# Swapping residues in an antibody against NusB

The target is the transcription antitermination protein NusB from Dechloromonas aromatica: MTTFLSDSEHPQDVKAPPKSARRRAREFVLQGLYQWRVGGADEASIEAYAPEMEGFAKADREFFVGTLRGVISQQEKLIEQVSTHIDRPFNELSPVEACILMLGSFEMLNHAETPYRVIINEAIELTKAFGGTDGHKYVNGVLDKVAAILRPDEVAARKQAKK

The starting binder is an antibody Fv with a heavy and a light chain: VH: QVQLVQSGAEVKKPGSSVKVSCKASGGTSGDVLISWVRQAPGQGLEYLGWIQLTFGYAKYNEKFKGRVTITADKSTSTAYMELSSLRSEDTAVYYCARGDHGSYYSGDTLDYWGQGTMVTVSS VL: DVVMTQSPLSLPVTLGQPASISCRSSQSLLDSNGHTLLYWFQQRPGQSPRRLIYKASNLDSGVPDRFSGSGSGTDFTLKISRVEAEDVGVYYCMQGLQFPLTFGQGTKLEIK

Predicted complex (target, then binder):
């Protein structure tokens, strides 16, 4: 059954949209960061192995490579940004959640055209899929505070619009 | 409550392969590592490697590189360890064990153990 | 690999008396956060290992308080204040600082 051309988002049979190439890339970035942080793999090895992973062909490869390299190269700055908003040393966080926080902070810092709420939502979804129980609430709280520092104008504009 | 249930005992000939399963149940899913440890009769504990269940990323003790493969099926929360080119020295009880994953330096490893799987390699 | 060395390897003890097991590592087990990544396990005859102590001195849930762990750096001790019949088995130390995880050789505790 075909909806007419003026309405591509018909209501009755709407399902969750297919996972985007960028969302898939974020998942593979998270896996790569985990291998790097926990497994001790170097970046080059992670990039060389990634095409062998199931589903990697459907991911945004350029986003994957750029984001993976960016997080690793900027790790000290990203850890510093996160660490002022957490209640324990960064290296005592769950590694999955630590990697998600670095990824989210990296995107806020370097992906100016991605709205901060999108970045937080993607981090929440990663945490639901791969993190511990209720970890997404923790990730959300920390990244809200990081966004207030890294995206102050965008956060201020959001608060004004809700008034 | 967390439980790790392993597949049954195996008797194998030298040169063949064995695949042992470890099903995790009764806990909260998420950032979980399953480790494999073996114990030859009358001997101590020897670490083989681990797998992170949701990613399927595995890391191997170099002593076993090329002979051990650790995999996971995240839909069933089951880890597998396959050892190839079996020798009589591979006769051992093979355990899986898990721990809450905090970080790679975490002290919370190996807090729950499976019942063990006896693998006997004999001609 | 980090080498873990236990002594004694055999420990006959009179029921009701204290027991002490030493474990030494080839390098410090102190991590950058000040945690000491040393673990103790008990394996009763015919059973899987059971963790007793994590991070050198913390008792796992359900472990009797007659067990205690101490030490820092490279030298560690597991103590049992009053040995009971159920304590028979083999005790292992393990380091969690570096991959691969490595165990001591084990200490077999027996009642005299």

The site spans three stretches of NusB, each part helix and part loop: L30 to G40, P89 to V96, and A129 to T133. Binder residues are always marked heavy or light, and all others belong to the target. Numbering is sequential along each chain and follows no antibody scheme.

Every structure and binding outcome here is computed, not measured. Each mutant is built on the incumbent, the best design so far, and compared with it.

## Heavy Y to E at position 104, light H to Y at position 35

Is predicted binding preserved, improved, or reduced following these two swaps? Reduced. Heavy Y104 in CDR-H3 rests against R37 and V38, whereas the glutamate only grazes N91. In CDR-L1, light Y35 keeps the histidine's hydrogen bond to E92 but not its packing. Either swap could be responsible.

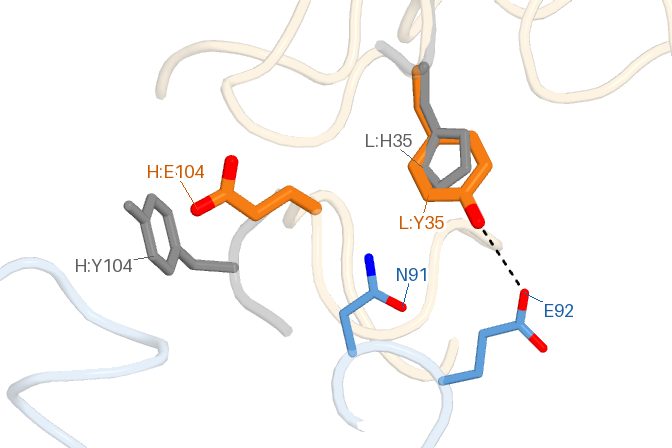
Heavy Y to E at 104 and light H to Y at 35 near N91 and E92, with old side chains gray, new ones orange and target residues blue. Each close-up shows one of several predicted models, with close polar atoms joined by dashes; a bond that most other predictions lack is treated as absent in the text.

## Light H to Y at position 35

I need a binder at least as good as the incumbent. Does this mutant clear that bar? No, it is predicted to fall short. The hydrogen bond to E92 again survives without the packing. The tyrosine is thus costly by itself, perhaps because the smaller histidine ring suits this loop better.

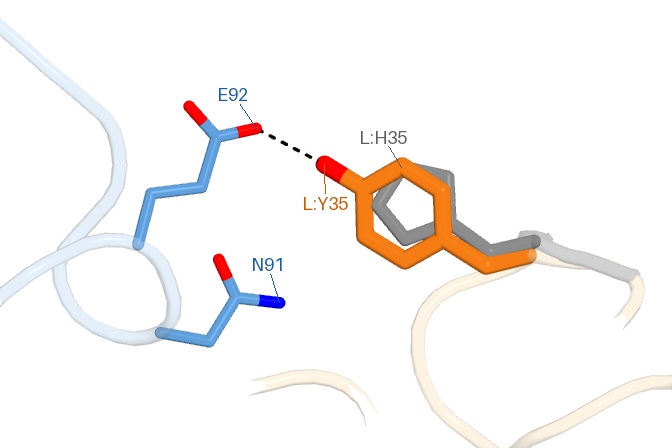
Light H to Y at 35, with N91 and E92.

## Heavy Q to N at position 52, light H to Y at position 35

Is this pair likely to make the binder stickier? No, it is expected to be less sticky. Heavy Q52 in CDR-H2 lies against Y34, and light H35 bonds to E92. Asparagine shortens the glutamine's reach by one carbon, but the mutant cannot be placed reliably, so its contacts are unknown.

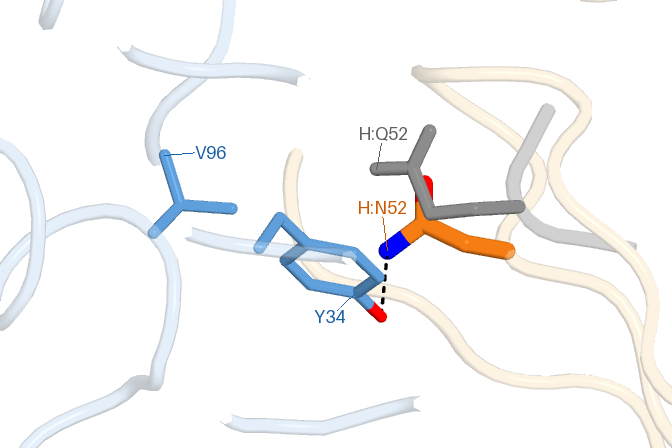
Heavy Q to N at 52, with Y34 and V96.

## Light N to Y at position 33

Does this swap preserve, improve, or reduce modelled binding? It reduces it greatly. Light N33 in CDR-L1 hydrogen-bonds to N91 and sits against E92. No dependable pose emerges with tyrosine, whose ring may be too bulky for a polar spot that accommodates a small amide.

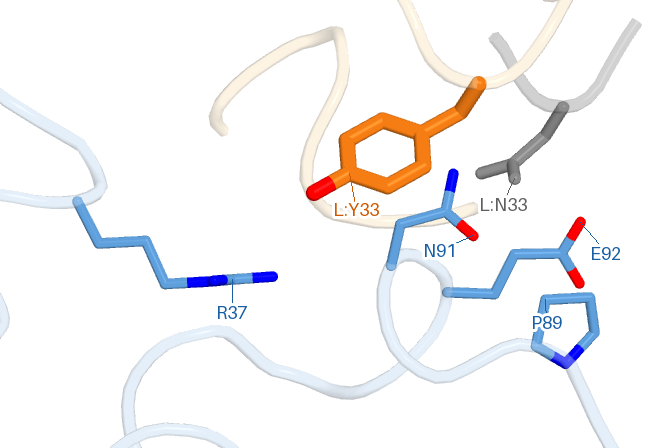
Light N to Y at 33, with R37, P89, N91 and E92.

## Heavy D to Y at position 31, heavy Y to N at position 105

Is this mutant at least as good as the incumbent? No, the prediction falls far short. Heavy D31 in CDR-H1 hydrogen-bonds to S94 and leans on V96, while heavy Y105 only brushes N91. Losing the aspartate's bond is a plausible cost, but the mutant's placement is uncertain and neither swap is isolated.

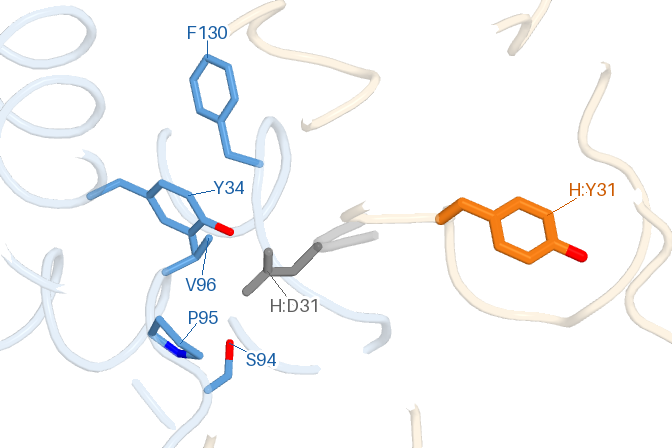
Heavy D to Y at 31, with Y34, S94, P95 and V96.

## Heavy H to Y at position 101, heavy G to S at position 102

Should these swaps make the binder stickier? No, the computed grip is weaker. Neither original CDR-H3 residue touches NusB steadily, and the mutant has no trustworthy pose, so contacts do not explain the loss.

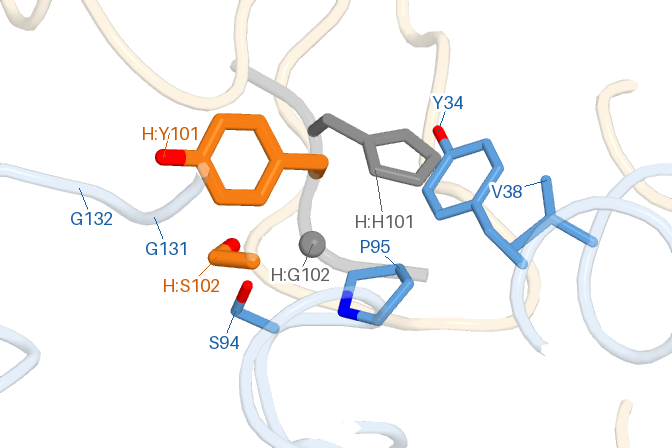
Heavy H to Y at 101 and G to S at 102, with Y34, V38, S94 and P95.

## Heavy G to V at position 30, heavy T to I at position 54

Is predicted binding preserved, improved, or reduced by this pair? Sharply reduced. Heavy G30 in CDR-H1 skims F130 and G131, and heavy T54 in CDR-H2 skims F130. Larger, branched hydrophobic side chains might crowd this edge, though the mutant's position is too uncertain to confirm it.

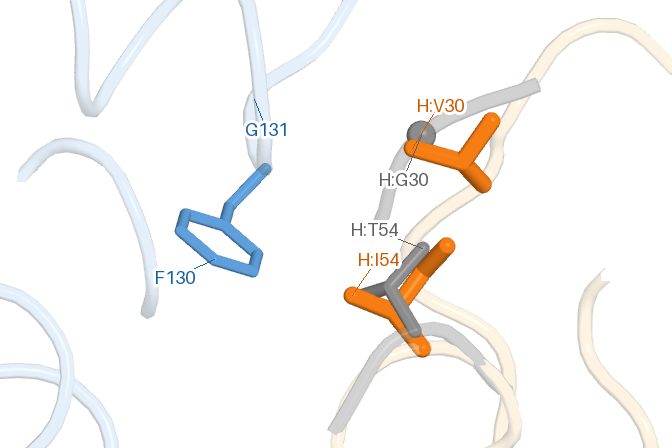
Heavy G to V at 30 and T to I at 54, with F130 and G131.

## Heavy D to Y at position 31, heavy G to N at position 102

Does this mutant clear the incumbent's bar? No, it is predicted to miss by a wide margin. Heavy D31 engages S94 and V96, heavy G102 has no steady partner, and the new contacts cannot be established. Both mutants carrying heavy Y31 fare very poorly, which suggests that the small acid matters without proving it.

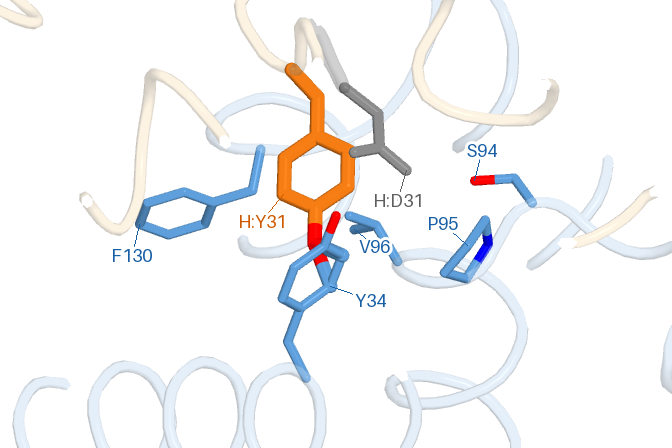
Heavy D to Y at 31, with Y34, S94, V96 and F130.

## Heavy S to T at position 103, heavy Y to E at position 104

Is this pair likely to make the binder stickier? Yes, it is predicted to be stickier, and both swaps enter the incumbent. Heavy E104 trades the tyrosine's packing against R37 and V38 for a hydrogen bond to N91, whose amide is a natural partner for a carboxylate. Heavy T103 drops the serine's faint touch on N91, and elsewhere heavy T54 settles against F130.

The glutamate cannot take sole credit. It is never tested alone, and it only grazes N91 in the earlier mutant with light Y35.

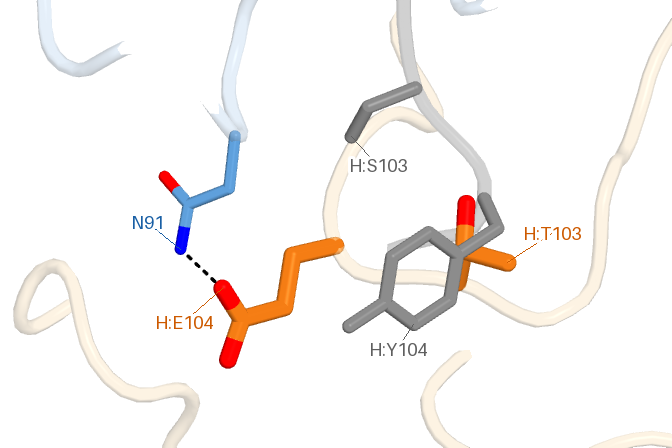
Heavy S to T at 103 and Y to E at 104, with N91.

## Light H to Y at position 35, alongside heavy T103 and E104

Is modelled binding preserved, improved, or reduced in this setting? Reduced. Both rings hydrogen-bond to E92, and here the tyrosine adds packing against it, while heavy T54 loses its hold on F130. Since the swap loses whether it gains or sheds packing with E92, that contact does not explain the penalty.

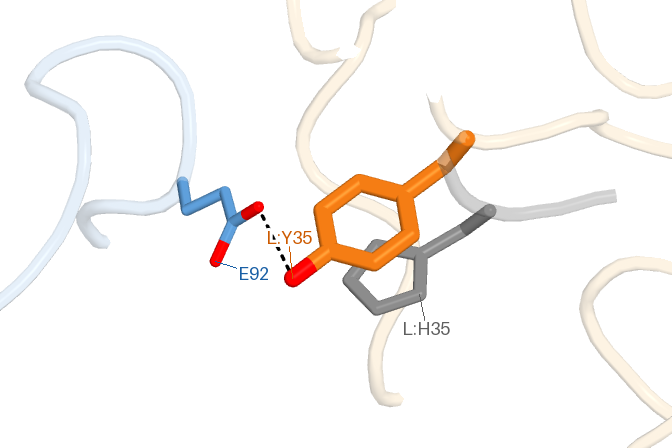
Light H to Y at 35, with E92.

## Heavy Y to N at position 105, light H to Y at position 35

Does this mutant at least match the incumbent? No, its computed binding falls short. Heavy Y105 now lies across L93, S94 and P95, whereas asparagine merely brushes R37. Light Y35 keeps the bond to E92 and adds packing, but heavy W50 leaves Y34 and heavy E104 loses its bond to N91. Removing the broad ring may contribute, although the light swap is already costly alone.

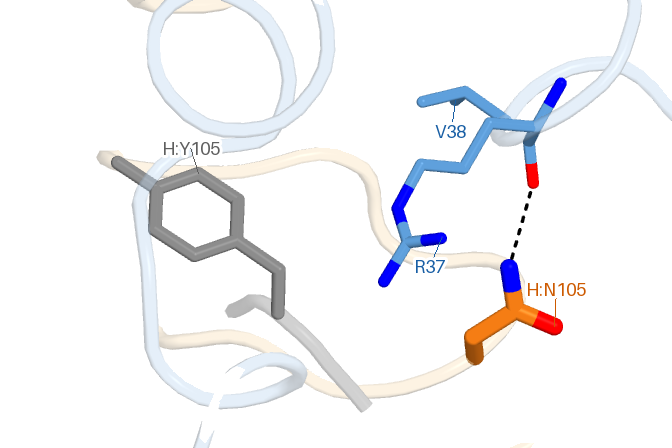
Heavy Y to N at 105, with R37 and V38.

## Heavy T to G at position 109

Is glycine here likely to make the binder stickier? Yes, tighter binding is predicted, and the swap is carried forward. Neither residue touches NusB steadily, so the effect appears indirect. Heavy T103 comes to rest on V38 while heavy Y105 leaves P95. Glycine allows backbone angles that threonine resists, which may let CDR-H3 settle more comfortably.

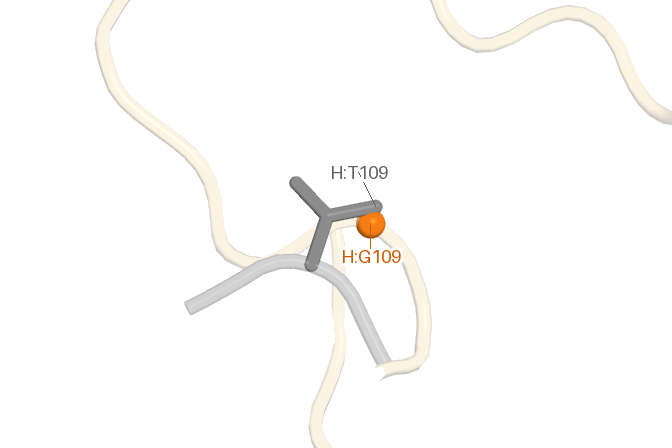
Heavy T to G at 109, with no target residue close enough to draw.

## Heavy F to S at position 55

Does this swap preserve, improve, or reduce predicted binding? It reduces it severely. Heavy F55 in CDR-H2 nestles among L30, Q31, Y34, V96 and F130, bridging all three stretches of the site. The mutant has no reliable pose, probably because a small polar serine cannot fill this largely hydrophobic patch.

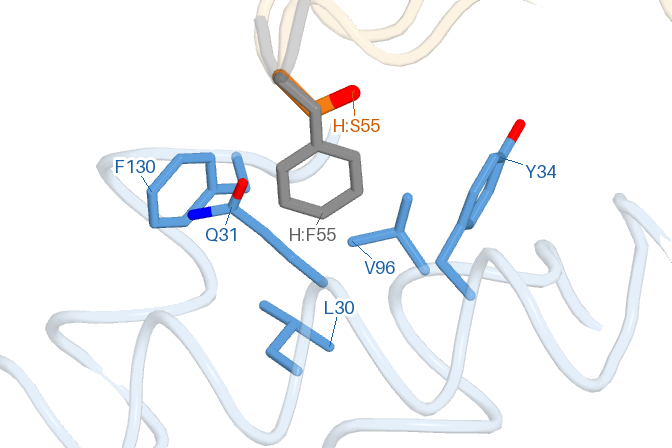
Heavy F to S at 55, with L30, Q31, Y34, V96 and F130.

## Heavy Q to N at position 52, light H to Y at position 35, alongside heavy G109

Does this pair clear the current bar? No, it is expected to fall short. Heavy N52 retains the glutamine's packing against Y34 and adds a hydrogen bond to it. Light Y35 bonds to and presses against E92, which the histidine now hardly reaches. The added contacts do not account for the loss.

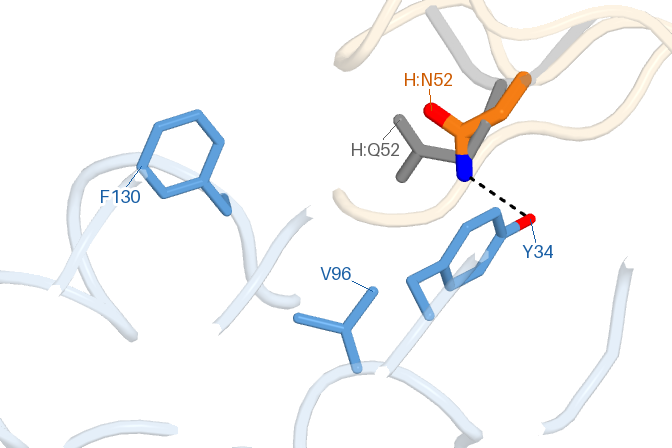
Heavy Q to N at 52, with Y34, V96 and F130.

## Heavy S to L at position 106

Is leucine here likely to make the binder stickier? No, it is predicted to be far less sticky. Heavy S106 in CDR-H3 lightly touches N91, E92, L93 and P95. The mutant cannot be placed with confidence, but the serine may occupy a space too tight or polar for leucine.

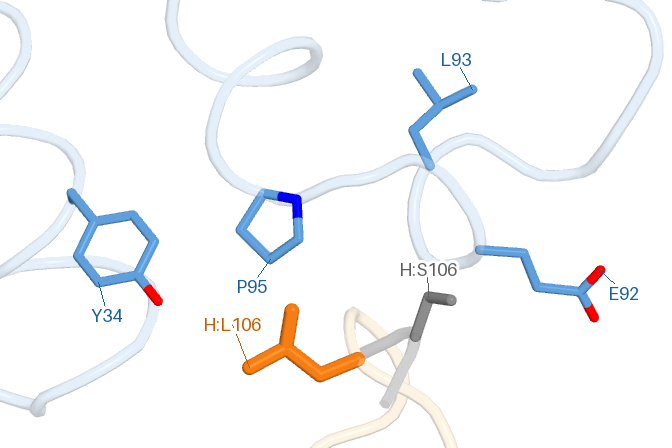
Heavy S to L at 106, with Y34, E92, L93 and P95.

## Heavy S to R at position 29, heavy Y to G at position 105

Is computed binding preserved, improved, or reduced following these swaps? Reduced. Heavy S29 in CDR-H1 skims G132 and T133, and arginine skims only G132. Heavy Y105 now rests on R37, V38 and N91, while glycine just grazes V38.

Other contacts shift too. Heavy D31 gains packing with S94 and heavy H101 with Y34, and light N33 bonds to N91. However, heavy W50 leaves Y34, heavy T103 leaves V38, and heavy K59 loses its bond to G39. The missing ring is a plausible cause, though it is not isolated.

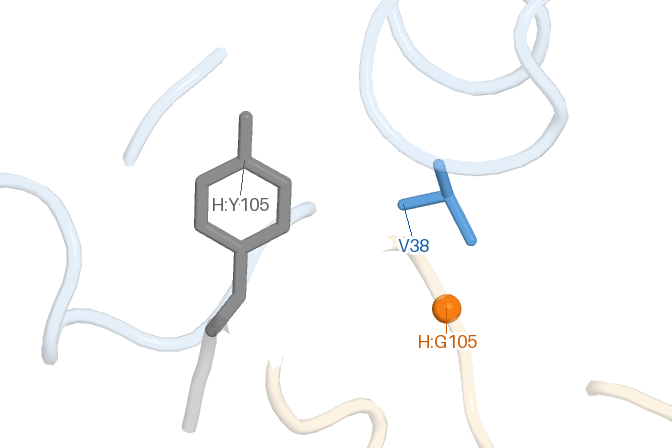
Heavy Y to G at 105, with V38.

## Heavy K to H at position 59

Is this mutant at least as good as the incumbent? No, its predicted binding falls far short. Heavy K59 in CDR-H2 lies against G39 and hydrogen-bonds to its backbone. Histidine scarcely reaches G39, and heavy H101 also loses a hydrogen bond to Y34. Lysine's long, flexible chain probably delivers a donor where the shorter ring cannot.

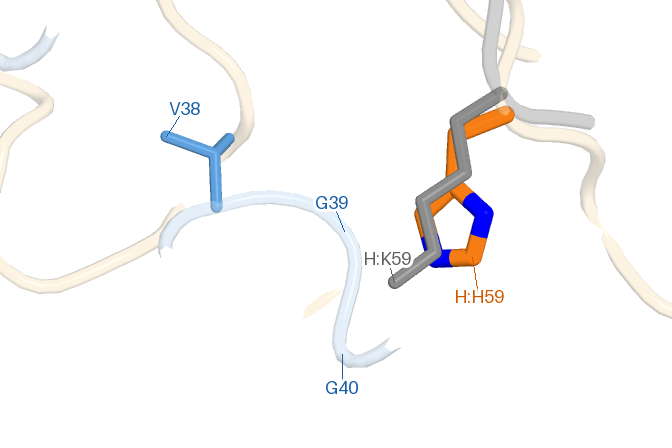
Heavy K to H at 59, with V38, G39 and G40.

## The resulting design

The best design carries three heavy swaps: S to T at position 103, Y to E at position 104, and T to G at position 109. It is predicted to bind far better than the start, with moderate confidence in the modelled interface.

Its sequence is: VH: QVQLVQSGAEVKKPGSSVKVSCKASGGTSGDVLISWVRQAPGQGLEYLGWIQLTFGYAKYNEKFKGRVTITADKSTSTAYMELSSLRSEDTAVYYCARGDHGTEYSGDGLDYWGQGTMVTVSS VL: DVVMTQSPLSLPVTLGQPASISCRSSQSLLDSNGHTLLYWFQQRPGQSPRRLIYKASNLDSGVPDRFSGSGSGTDFTLKISRVEAEDVGVYYCMQGLQFPLTFGQGTKLEIK

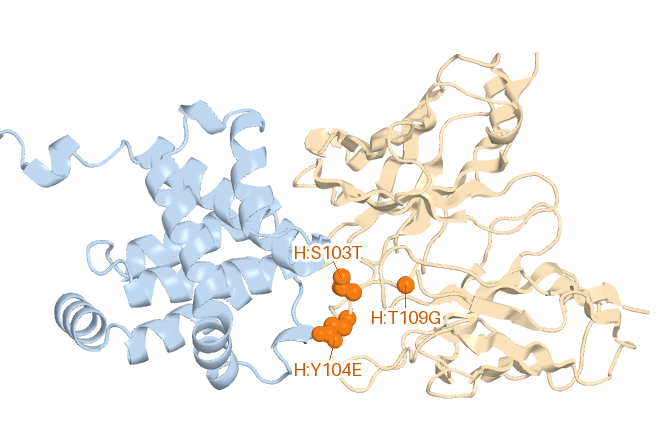
The whole final complex, with NusB pale blue, the binder pale orange and the changed side chains as orange spheres.

## What NusB wants from a binder

The predictions favor an aromatic core in CDR-H2, with heavy F55 filling the patch around L30, Y34, V96 and F130. Heavy W50 and heavy Y57, both untested, also cover Y34. Beside them, the G39 backbone appears to want a long donor such as heavy K59.

In CDR-H3, they favor heavy T103 against V38 together with an acidic heavy E104 bonding to N91, supported by a flexible heavy G109. Small polar residues suit light position 33 near E92 and heavy position 106. Paired swaps also hint at keeping the acid at heavy 31 and the ring at heavy 105.

The predictions argue against tyrosine at light 33 or 35, leucine at heavy 106, serine at heavy 55, histidine at heavy 59, and added hydrophobic bulk at heavy 30 and 54 together. On this surface, a residue that hardly touches the target does not necessarily have room to grow.